Interviewer: The target is a BRCT domain-containing protein from Enterococcus: MRTEVEFVVFTGSLSSMTRKRAQALVTGVGWNVQYTVTKQTTLLVVGSHQTKLMDSLDQSRKKLTSLALQREGQNIQFLSEKEFLGKIKQCVEQLYQSCL

The starting nanobody, numbered sequentially along its chain, is: QVQLVESGGGLVQAGGSLRLSCAASGFISSIRFMNWFRRAPGKEREFVAAIFLSAGVAFYTDSVQGRFTISRDHAKNTVSLQMNSLRPEDTAVYYCAALTLRRGEWTVYWGQGTRVTVSA

Here is the predicted structure of the unmutated complex.
């Protein structure tokens, strides 16, 4: 059984877990982690906490790049932390349904 | 390619505790998460808990949230289900499952099950 594969970029800090643990969830469901926004990117996860200027500038750059790619027709979704975790749970539930 | 062996089932009084274990062997490097399901008499198999092995993040069905804890022992490739505050409605055969991912394909492996009976 195969599932759709997402290519995920994180920006900003998550409140519920470290970036490393969030990236492990991505790889755990068979998706790919990306450091930068590319033509393959499908999800941009926007963290709610920015405590450093360089992190804020990085978030702005990733958002602007993603918006430009969307205007060119690329299917990129912007997700909050809650939406990201919901999408992970949904993927897991779909895998269970396929196995039952 | 993956073998699962459950243990720890038995008879317990309501309010008591049990700890189930599931040992995985064989081609375990492909396992992405391990799960517990249960089948109560006259009912279909239902999801109980899952743990992502790489992240250590767990999910639970609502009826067991706060009472059951899934955990892993990295050294033994073992996943446990600690069941506290047991109720008669928790009576079921509990199954361990492992979901593996290889070359973009998911495969599930099931254990044989271990019986848990919770008496009033």
């Amino acid at each position: 059984m195969r599932t759709e594969v997402e290519f995920v970029v994180f920006t900003g800090s998550l409140s519920s877990m470290t970036r490393k643990r969030a990236q492990a969830l991505v790889t755990g469901v068979g998706w790919n982690v990306q450091y930068t926004v590319t033509k393959q990117t499908t999800l941009l996860v926007v963290g709610s906490h920015q405590t450093k200027l360089m992190d804020s500038l990085d978030q702005s750059r990733k958002k602007l790049t993603s918006l430009a790619l969307q205007r060119e027709g690329q299917n990129i979704q912007f997700l909050s932390e809650k939406e990201f975790l919901g999408k992970i749970k949904q993927c897991v539930e779909q895998l269970y349904q396929s196995c039952l | 390619q993956v073998q699962l062996v459950e243990s720890g089932g038995g008879l317990v009084q309501a309010g008591g505790s049990l700890r189930l274990s599931c040992a995985a062997s064989g081609f375990i490097s492909s396992i992405r998460f391990m799960n517990w399901f249960r089948r109560a008499p006259g009912k279909e198999r239902e999801f109980v808990a899952a743990i992502f092995l790489s992240a250590g993040v767990a999910f639970y069905t609502d009826s067991v949230q706060g009472r059951f804890t899934i955990s892993r022992d990295h050294a033994k490739n073992t996943v446990s289900l600690q069941m506290n505050s047991l109720r008669p409605e928790d009576t079921a055969v509990y199954y361990c499952a492992a979901l593996t991912l290889r070359r973009g394909e998911w495969t599930v492996y099931w254990g044989q099950g271990t019986r848990v009976t919770v008496s009033a």

All structures and binding effects here are computed predictions, not measurements.

Is the binder replacement Phe33Ile deleterious to binding of the target?

Designer: No, it is predicted to be highly advantageous. In CDR1, Phe33 rests against target Val92 and Leu95, whereas Ile33 only grazes target Gly28, Val29 and Val92. Lighter contact doesn't itself explain the gain, but a smaller hydrophobic side chain may let the surrounding surfaces fit together better. This mutant becomes the running best.

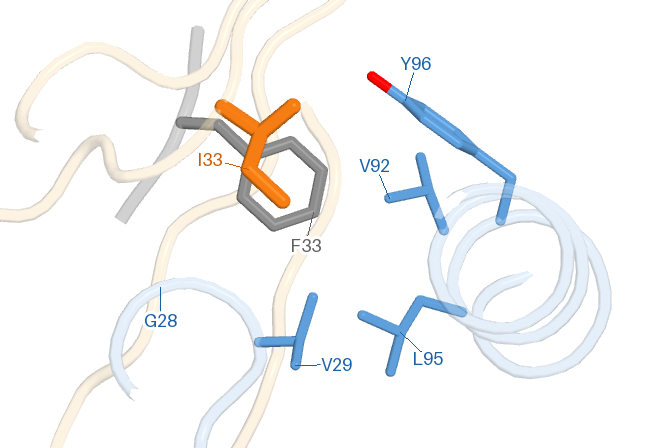
Phe33Ile, with the old side chain in gray, the new one in orange, and target residues including Val29, Val92 and Leu95 in blue. Only one of the repeated predictions is pictured each time, with dashes for its possible hydrogen bonds; the text goes by what most predictions agree on, which may be fewer bonds.

Interviewer: True or false: adding Ala55Ser and Leu99Gln would boost the binder's affinity.

Designer: False; predicted affinity goes down sharply. Ala55 in CDR2 touches target Ala24 and Leu25 and hydrogen-bonds through its backbone to target Arg21, while Leu99 in CDR3 meets target Leu95 and Tyr96. The mutant docks differently: Ser55 has no stable partner, and Gln99 touches target Leu57 and hydrogen-bonds to target Arg61. Making two nonpolar contacts polar may undermine the original arrangement.

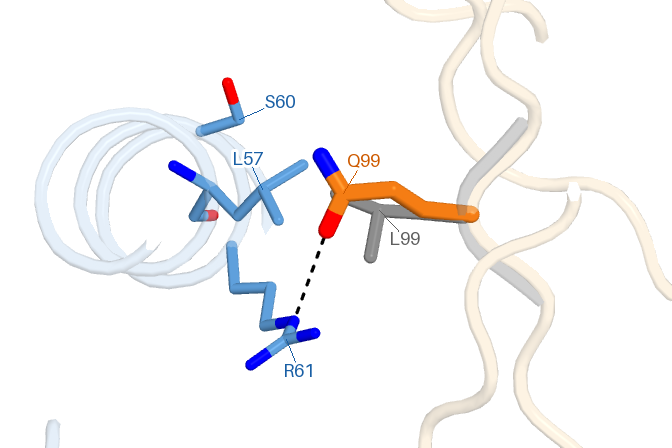
Leu99Gln near target Leu57, Ser60 and Arg61, with the old binder overlaid on the mutant's pose.

Interviewer: Is the Phe59Lys mutant an improvement over the running best?

Designer: No, it's a large step backward in predicted binding. Phe59 in CDR2 lies against target Leu25, Leu85, Ile88 and Lys89, a mostly hydrophobic helical surface. With lysine, the binder cannot be placed reliably. It probably suffers from losing the broad ring and bringing a positive charge near target Lys89.

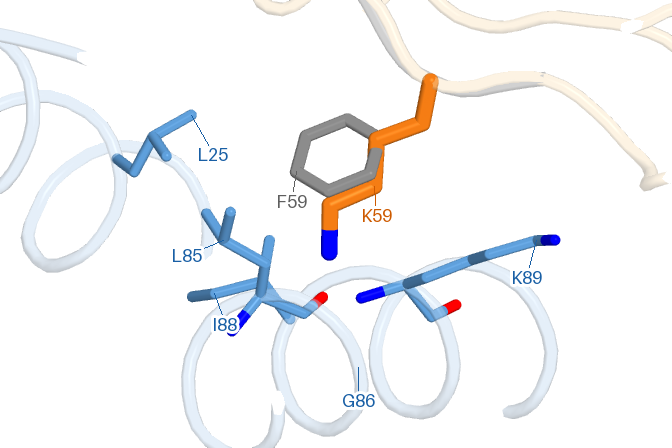
Phe59Lys overlaid on the earlier pose, beside target Leu25, Leu85, Ile88 and Lys89.

Interviewer: How does Ala55Glu look for binding?

Designer: Poor; modelled binding deteriorates. Glu55 keeps alanine's backbone hydrogen bond to target Arg21 and its contact with target Ala24. It even adds a salt bridge to target Lys20, but no longer touches target Leu25. My inference is that the charge pair doesn't repay the loss of a snug nonpolar fit.

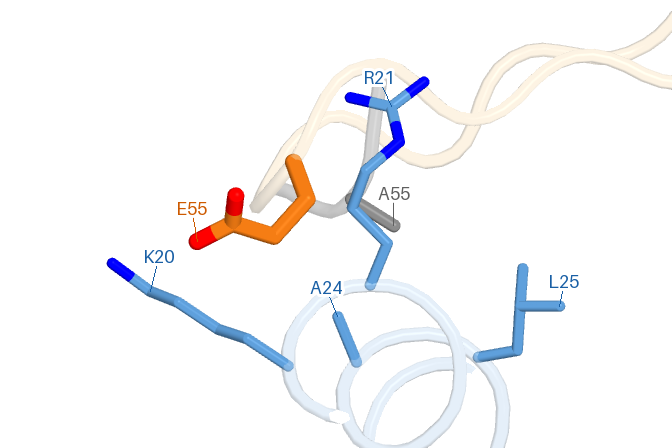
Ala55Glu with target Lys20, Arg21, Ala24 and Leu25.

Interviewer: Is binding gained or reduced with Ile33Asn?

Designer: Greatly reduced, in the prediction. Ile33 brushes target Gly28, Val29 and Val92, while the asparagine mutant has no dependable docking arrangement. The two side chains are similar in size, so being smaller than phenylalanine is apparently not enough. A polar amide probably sits badly beside those valines.

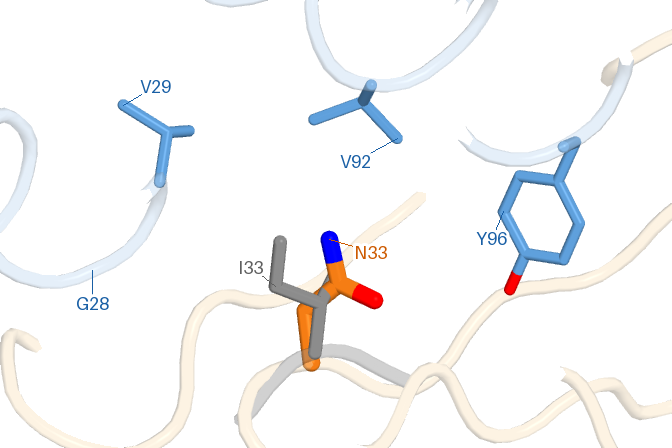
Ile33Asn overlaid on the earlier pose, near target Gly28, Val29 and Val92.

Interviewer: Claim: the Leu99Met mutant and the running best bind the target about equally. True or false?

Designer: True, they are predicted to bind about equally. Leucine and methionine both lean on target Leu95 and Tyr96, suggesting that this CDR3 site accepts different hydrophobic shapes of similar size. The running best keeps Leu99.

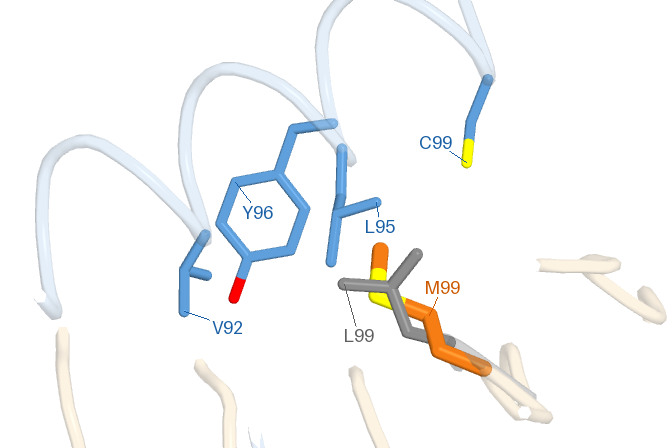
Leu99Met with target Val92, Leu95, Tyr96 and Cys99.

Interviewer: Is Gly56Ala together with Trp106Val deleterious to binding?

Designer: Yes, it is computed to be severely deleterious. The backbone of Gly56 in CDR2 hydrogen-bonds to target Arg21, and Trp106 in CDR3 spans target Met1, Val29 and Leu95. No trustworthy complex emerges for the mutant. Valine is unlikely to cover what tryptophan does, though the alanine could also contribute.

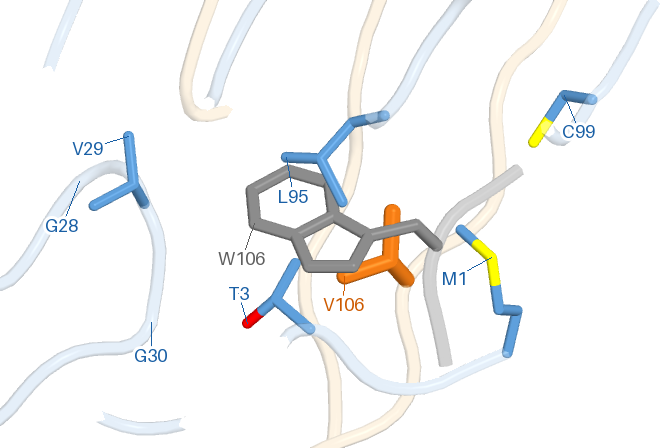
Trp106Val with target residues including Met1, Val29 and Leu95.

Interviewer: True or false: Asn35Glu with Phe52Leu would boost affinity.

Designer: False; expected affinity falls steeply. Asn35 in CDR1 touches and hydrogen-bonds to target Tyr96. Phe52 in CDR2 contacts target Leu25, Gly28, Val29, Ile88 and Val92. The mutant's placement is uncertain. Burying a charge beside the tyrosine could be costly, but I can't separate that from the reshaping of position 52.

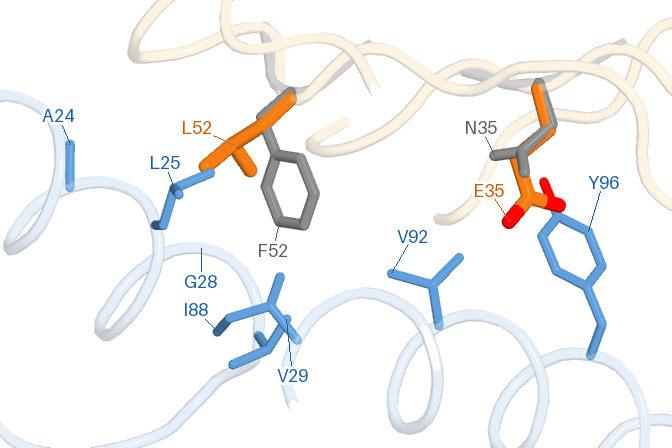
Asn35Glu and Phe52Leu overlaid on the earlier pose, near target Leu25, Val29, Val92 and Tyr96.

Interviewer: Is the mutant with Ala97Gln and Leu101Gly an improvement over the running best?

Designer: No, it's a major step backward for modelled binding. In CDR3, Ala97 sits against target Tyr96 and Leu101 just skims target Gly30. The mutant finds no convincing position on the target. Glutamine might crowd the tyrosine, glycine might loosen the loop, or both.

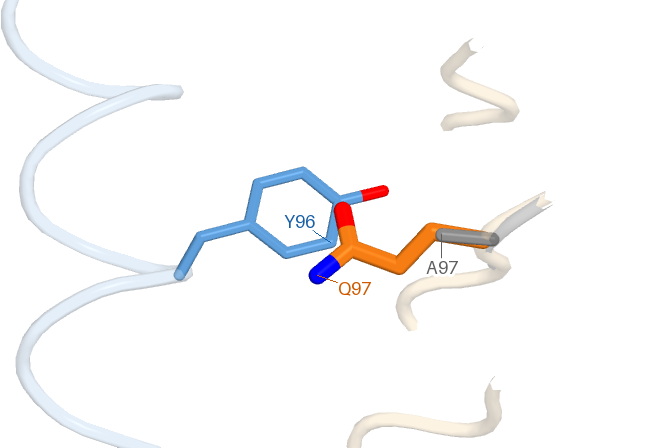
Ala97Gln overlaid on the earlier pose, beside target Tyr96.

Interviewer: How does Phe52Leu look when paired with Ala55Glu?

Designer: Very poor; predicted binding deteriorates badly. Binder Phe52 and Ala55 both touch target Leu25, and with both replaced, the new contacts can't be assigned reliably. Ala55Glu alone does less harm, which suggests that leucine adds to the damage, at least in this combination.

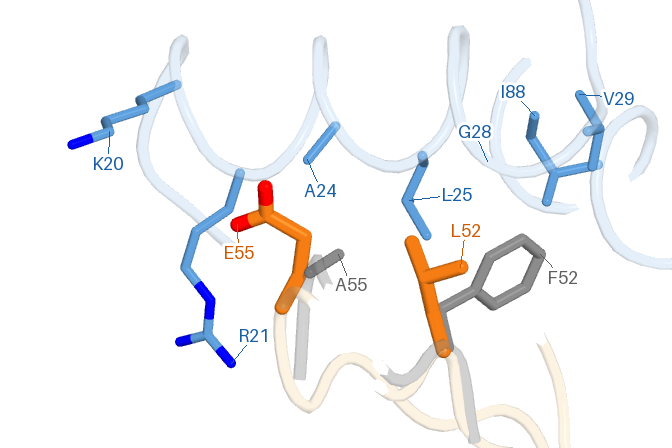
Phe52Leu and Ala55Glu overlaid on the earlier pose, near target Lys20, Arg21, Leu25 and Gly28.

Interviewer: Is binding gained or reduced with Val57Pro and Phe59Met?

Designer: Reduced, according to the prediction. In CDR2, Pro57 keeps valine's contacts with target Met17 and Leu25 and adds target Arg21, while Met59 meets the same residues as phenylalanine. Elsewhere, binder Phe47 gains target Glu93, but binder Phe52 loses target Ile88 and Val92, and binder Ala55 loses target Ala24. The cost may come from a shift in how the loop sits.

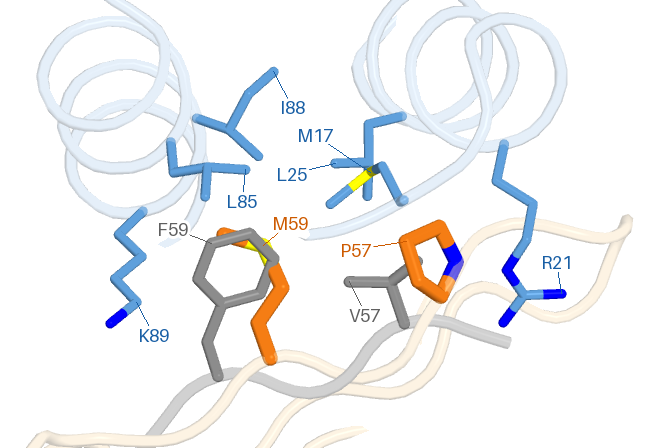
Val57Pro and Phe59Met with target residues including Met17, Arg21, Leu25 and Ile88.

Interviewer: Claim: a mutant with Arg32Gln and Phe52Trp binds about as well as the running best. True or false?

Designer: False; it is predicted to bind far worse. Arg32 in CDR1 hydrogen-bonds to the backbone of target Thr27, and binder Phe52 fits against the helix around target Gly28. The mutant has no well-defined binding mode. Glutamine may be too short for that bond, and tryptophan too bulky for that surface.

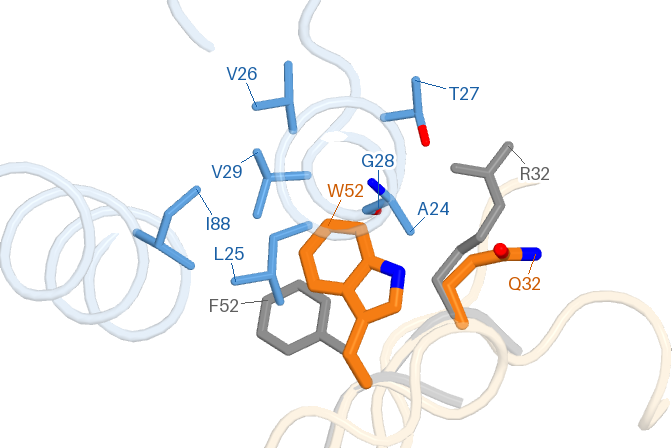
Arg32Gln and Phe52Trp overlaid on the earlier pose, near target Leu25, Thr27 and Gly28.

Interviewer: Is Arg32Leu with Val108Arg deleterious to binding?

Designer: Yes, strongly deleterious in the model, with no reliable placement. Leucine's side chain cannot make arginine's hydrogen bond to target Thr27. Val108 in CDR3 nestles against target Tyr96 and Cys99, where a long, charged arginine may fit poorly. Either replacement could be responsible.

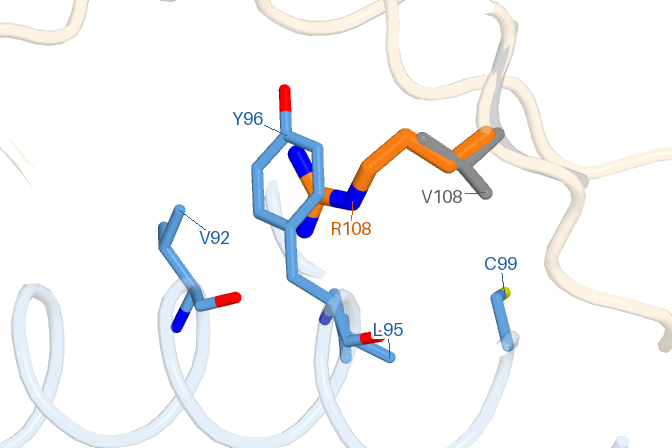
Val108Arg overlaid on the earlier pose, beside target Leu95, Tyr96 and Cys99.

Interviewer: True or false: Gly56Arg with Ala97Val would boost affinity.

Designer: False; computed affinity stays about level. Where Gly56 makes a backbone hydrogen bond to target Arg21, Arg56 puts a like charge near it. Val97 lacks alanine's steady contact with target Tyr96. Both changes look unfavorable, so the contacts don't explain the result. Neither is carried forward.

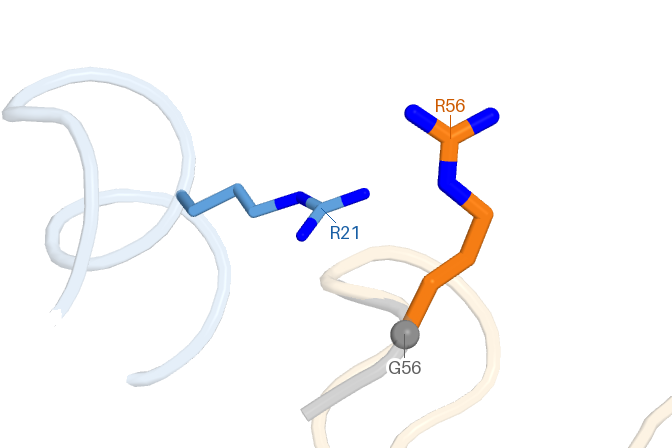
Gly56Arg beside target Arg21.

Interviewer: Is the mutant with Phe52Val and Val108Pro an improvement over the running best?

Designer: Yes, a large improvement in predicted binding. Of phenylalanine's partners, Val52 keeps only target Leu25 and Gly28. Pro108 retains target Cys99 but lets go of target Tyr96. Meanwhile, binder Ser54 gains a hydrogen bond to the backbone of target Ala24. Valine may let CDR2 settle closer, and proline may stiffen CDR3, but neither can be credited alone. Both join Ile33 in the running best.

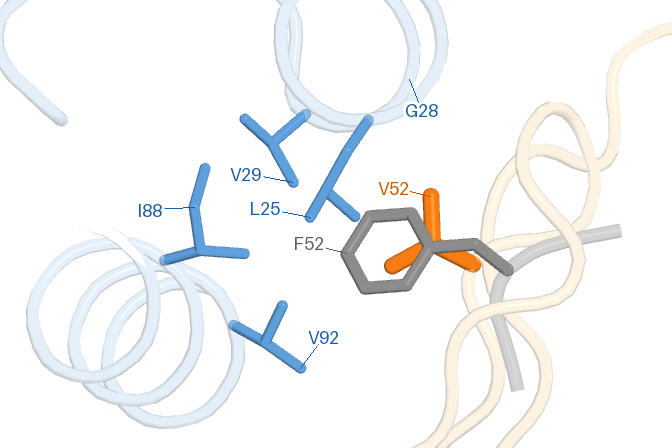
Phe52Val with target Leu25, Gly28, Val29, Ile88 and Val92.

Interviewer: How does Arg32Lys look for binding?

Designer: Poor; predicted binding weakens. Arg32 hydrogen-bonds to the backbone of target Thr27, whereas Lys32 holds no lasting contact and the binder docks differently. Both are positive, so arginine's reach and hydrogen-bonding geometry seem to matter beyond its charge. Arg32 stays.

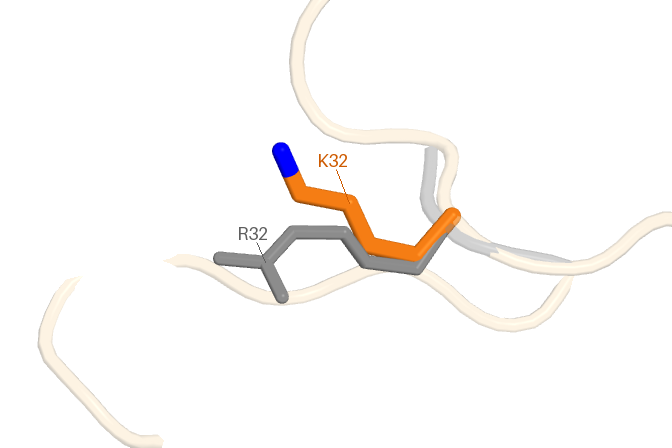
Arg32Lys, with the old binder overlaid on the mutant's pose.

Interviewer: Which design ranks best overall?

Designer: The one carrying Phe33Ile, Phe52Val and Val108Pro. It is predicted to bind far better than the starting nanobody, with a confidently modelled interface. Its sequence is: QVQLVESGGGLVQAGGSLRLSCAASGFISSIRIMNWFRRAPGKEREFVAAIVLSAGVAFYTDSVQGRFTISRDHAKNTVSLQMNSLRPEDTAVYYCAALTLRRGEWTPYWGQGTRVTVSA

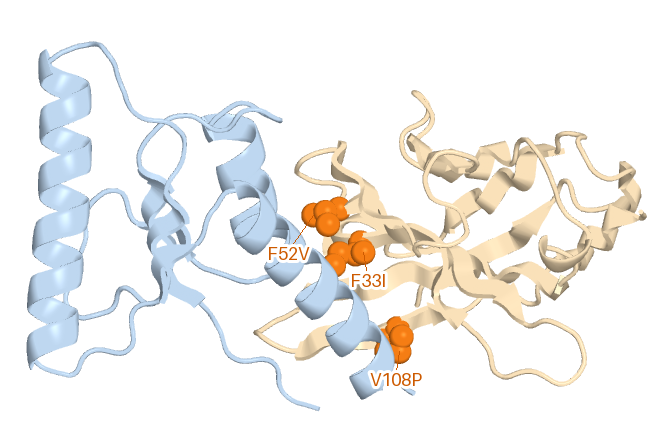
The whole final complex, with the target in pale blue, the binder in pale orange, and the side chains from Phe33Ile, Phe52Val and Val108Pro as orange spheres.

Interviewer: What does this target want from a binder?

Designer: The predictions favor hydrophobic side chains of the appropriate size against its helices, supported by hydrogen bonds involving the backbone. In CDR1, that means arginine at 32 to reach target Thr27, and isoleucine at 33 against target Val92.

In CDR2, they favor small Ala55, aliphatic Val57 and aromatic Phe59 around target Leu25, with Phe59 also covering target Ile88 and Lys89. Compact Val52 is favored in combination with Pro108. Binder Ser54 bonds to the backbone of target Ala24, and the backbones of binder Ala55 and Gly56 bond to target Arg21.

In CDR3, leucine or methionine at 99 suits target Leu95, the broad Trp106 bridges target Val29 and Leu95, and Pro108 meets target Cys99. The binder's framework adds Phe37 and Trp110 against target Tyr96.

The predictions disfavor asparagine at binder position 33, glutamate at 55, and lysine at 32 or 59. Warnings drawn from paired replacements, such as shrinking Trp106 or putting a charge at 35 or 108, are less certain. More contact from a single side chain is not necessarily better here, since both predicted gains involve trading a phenylalanine for a smaller, branched hydrophobic residue.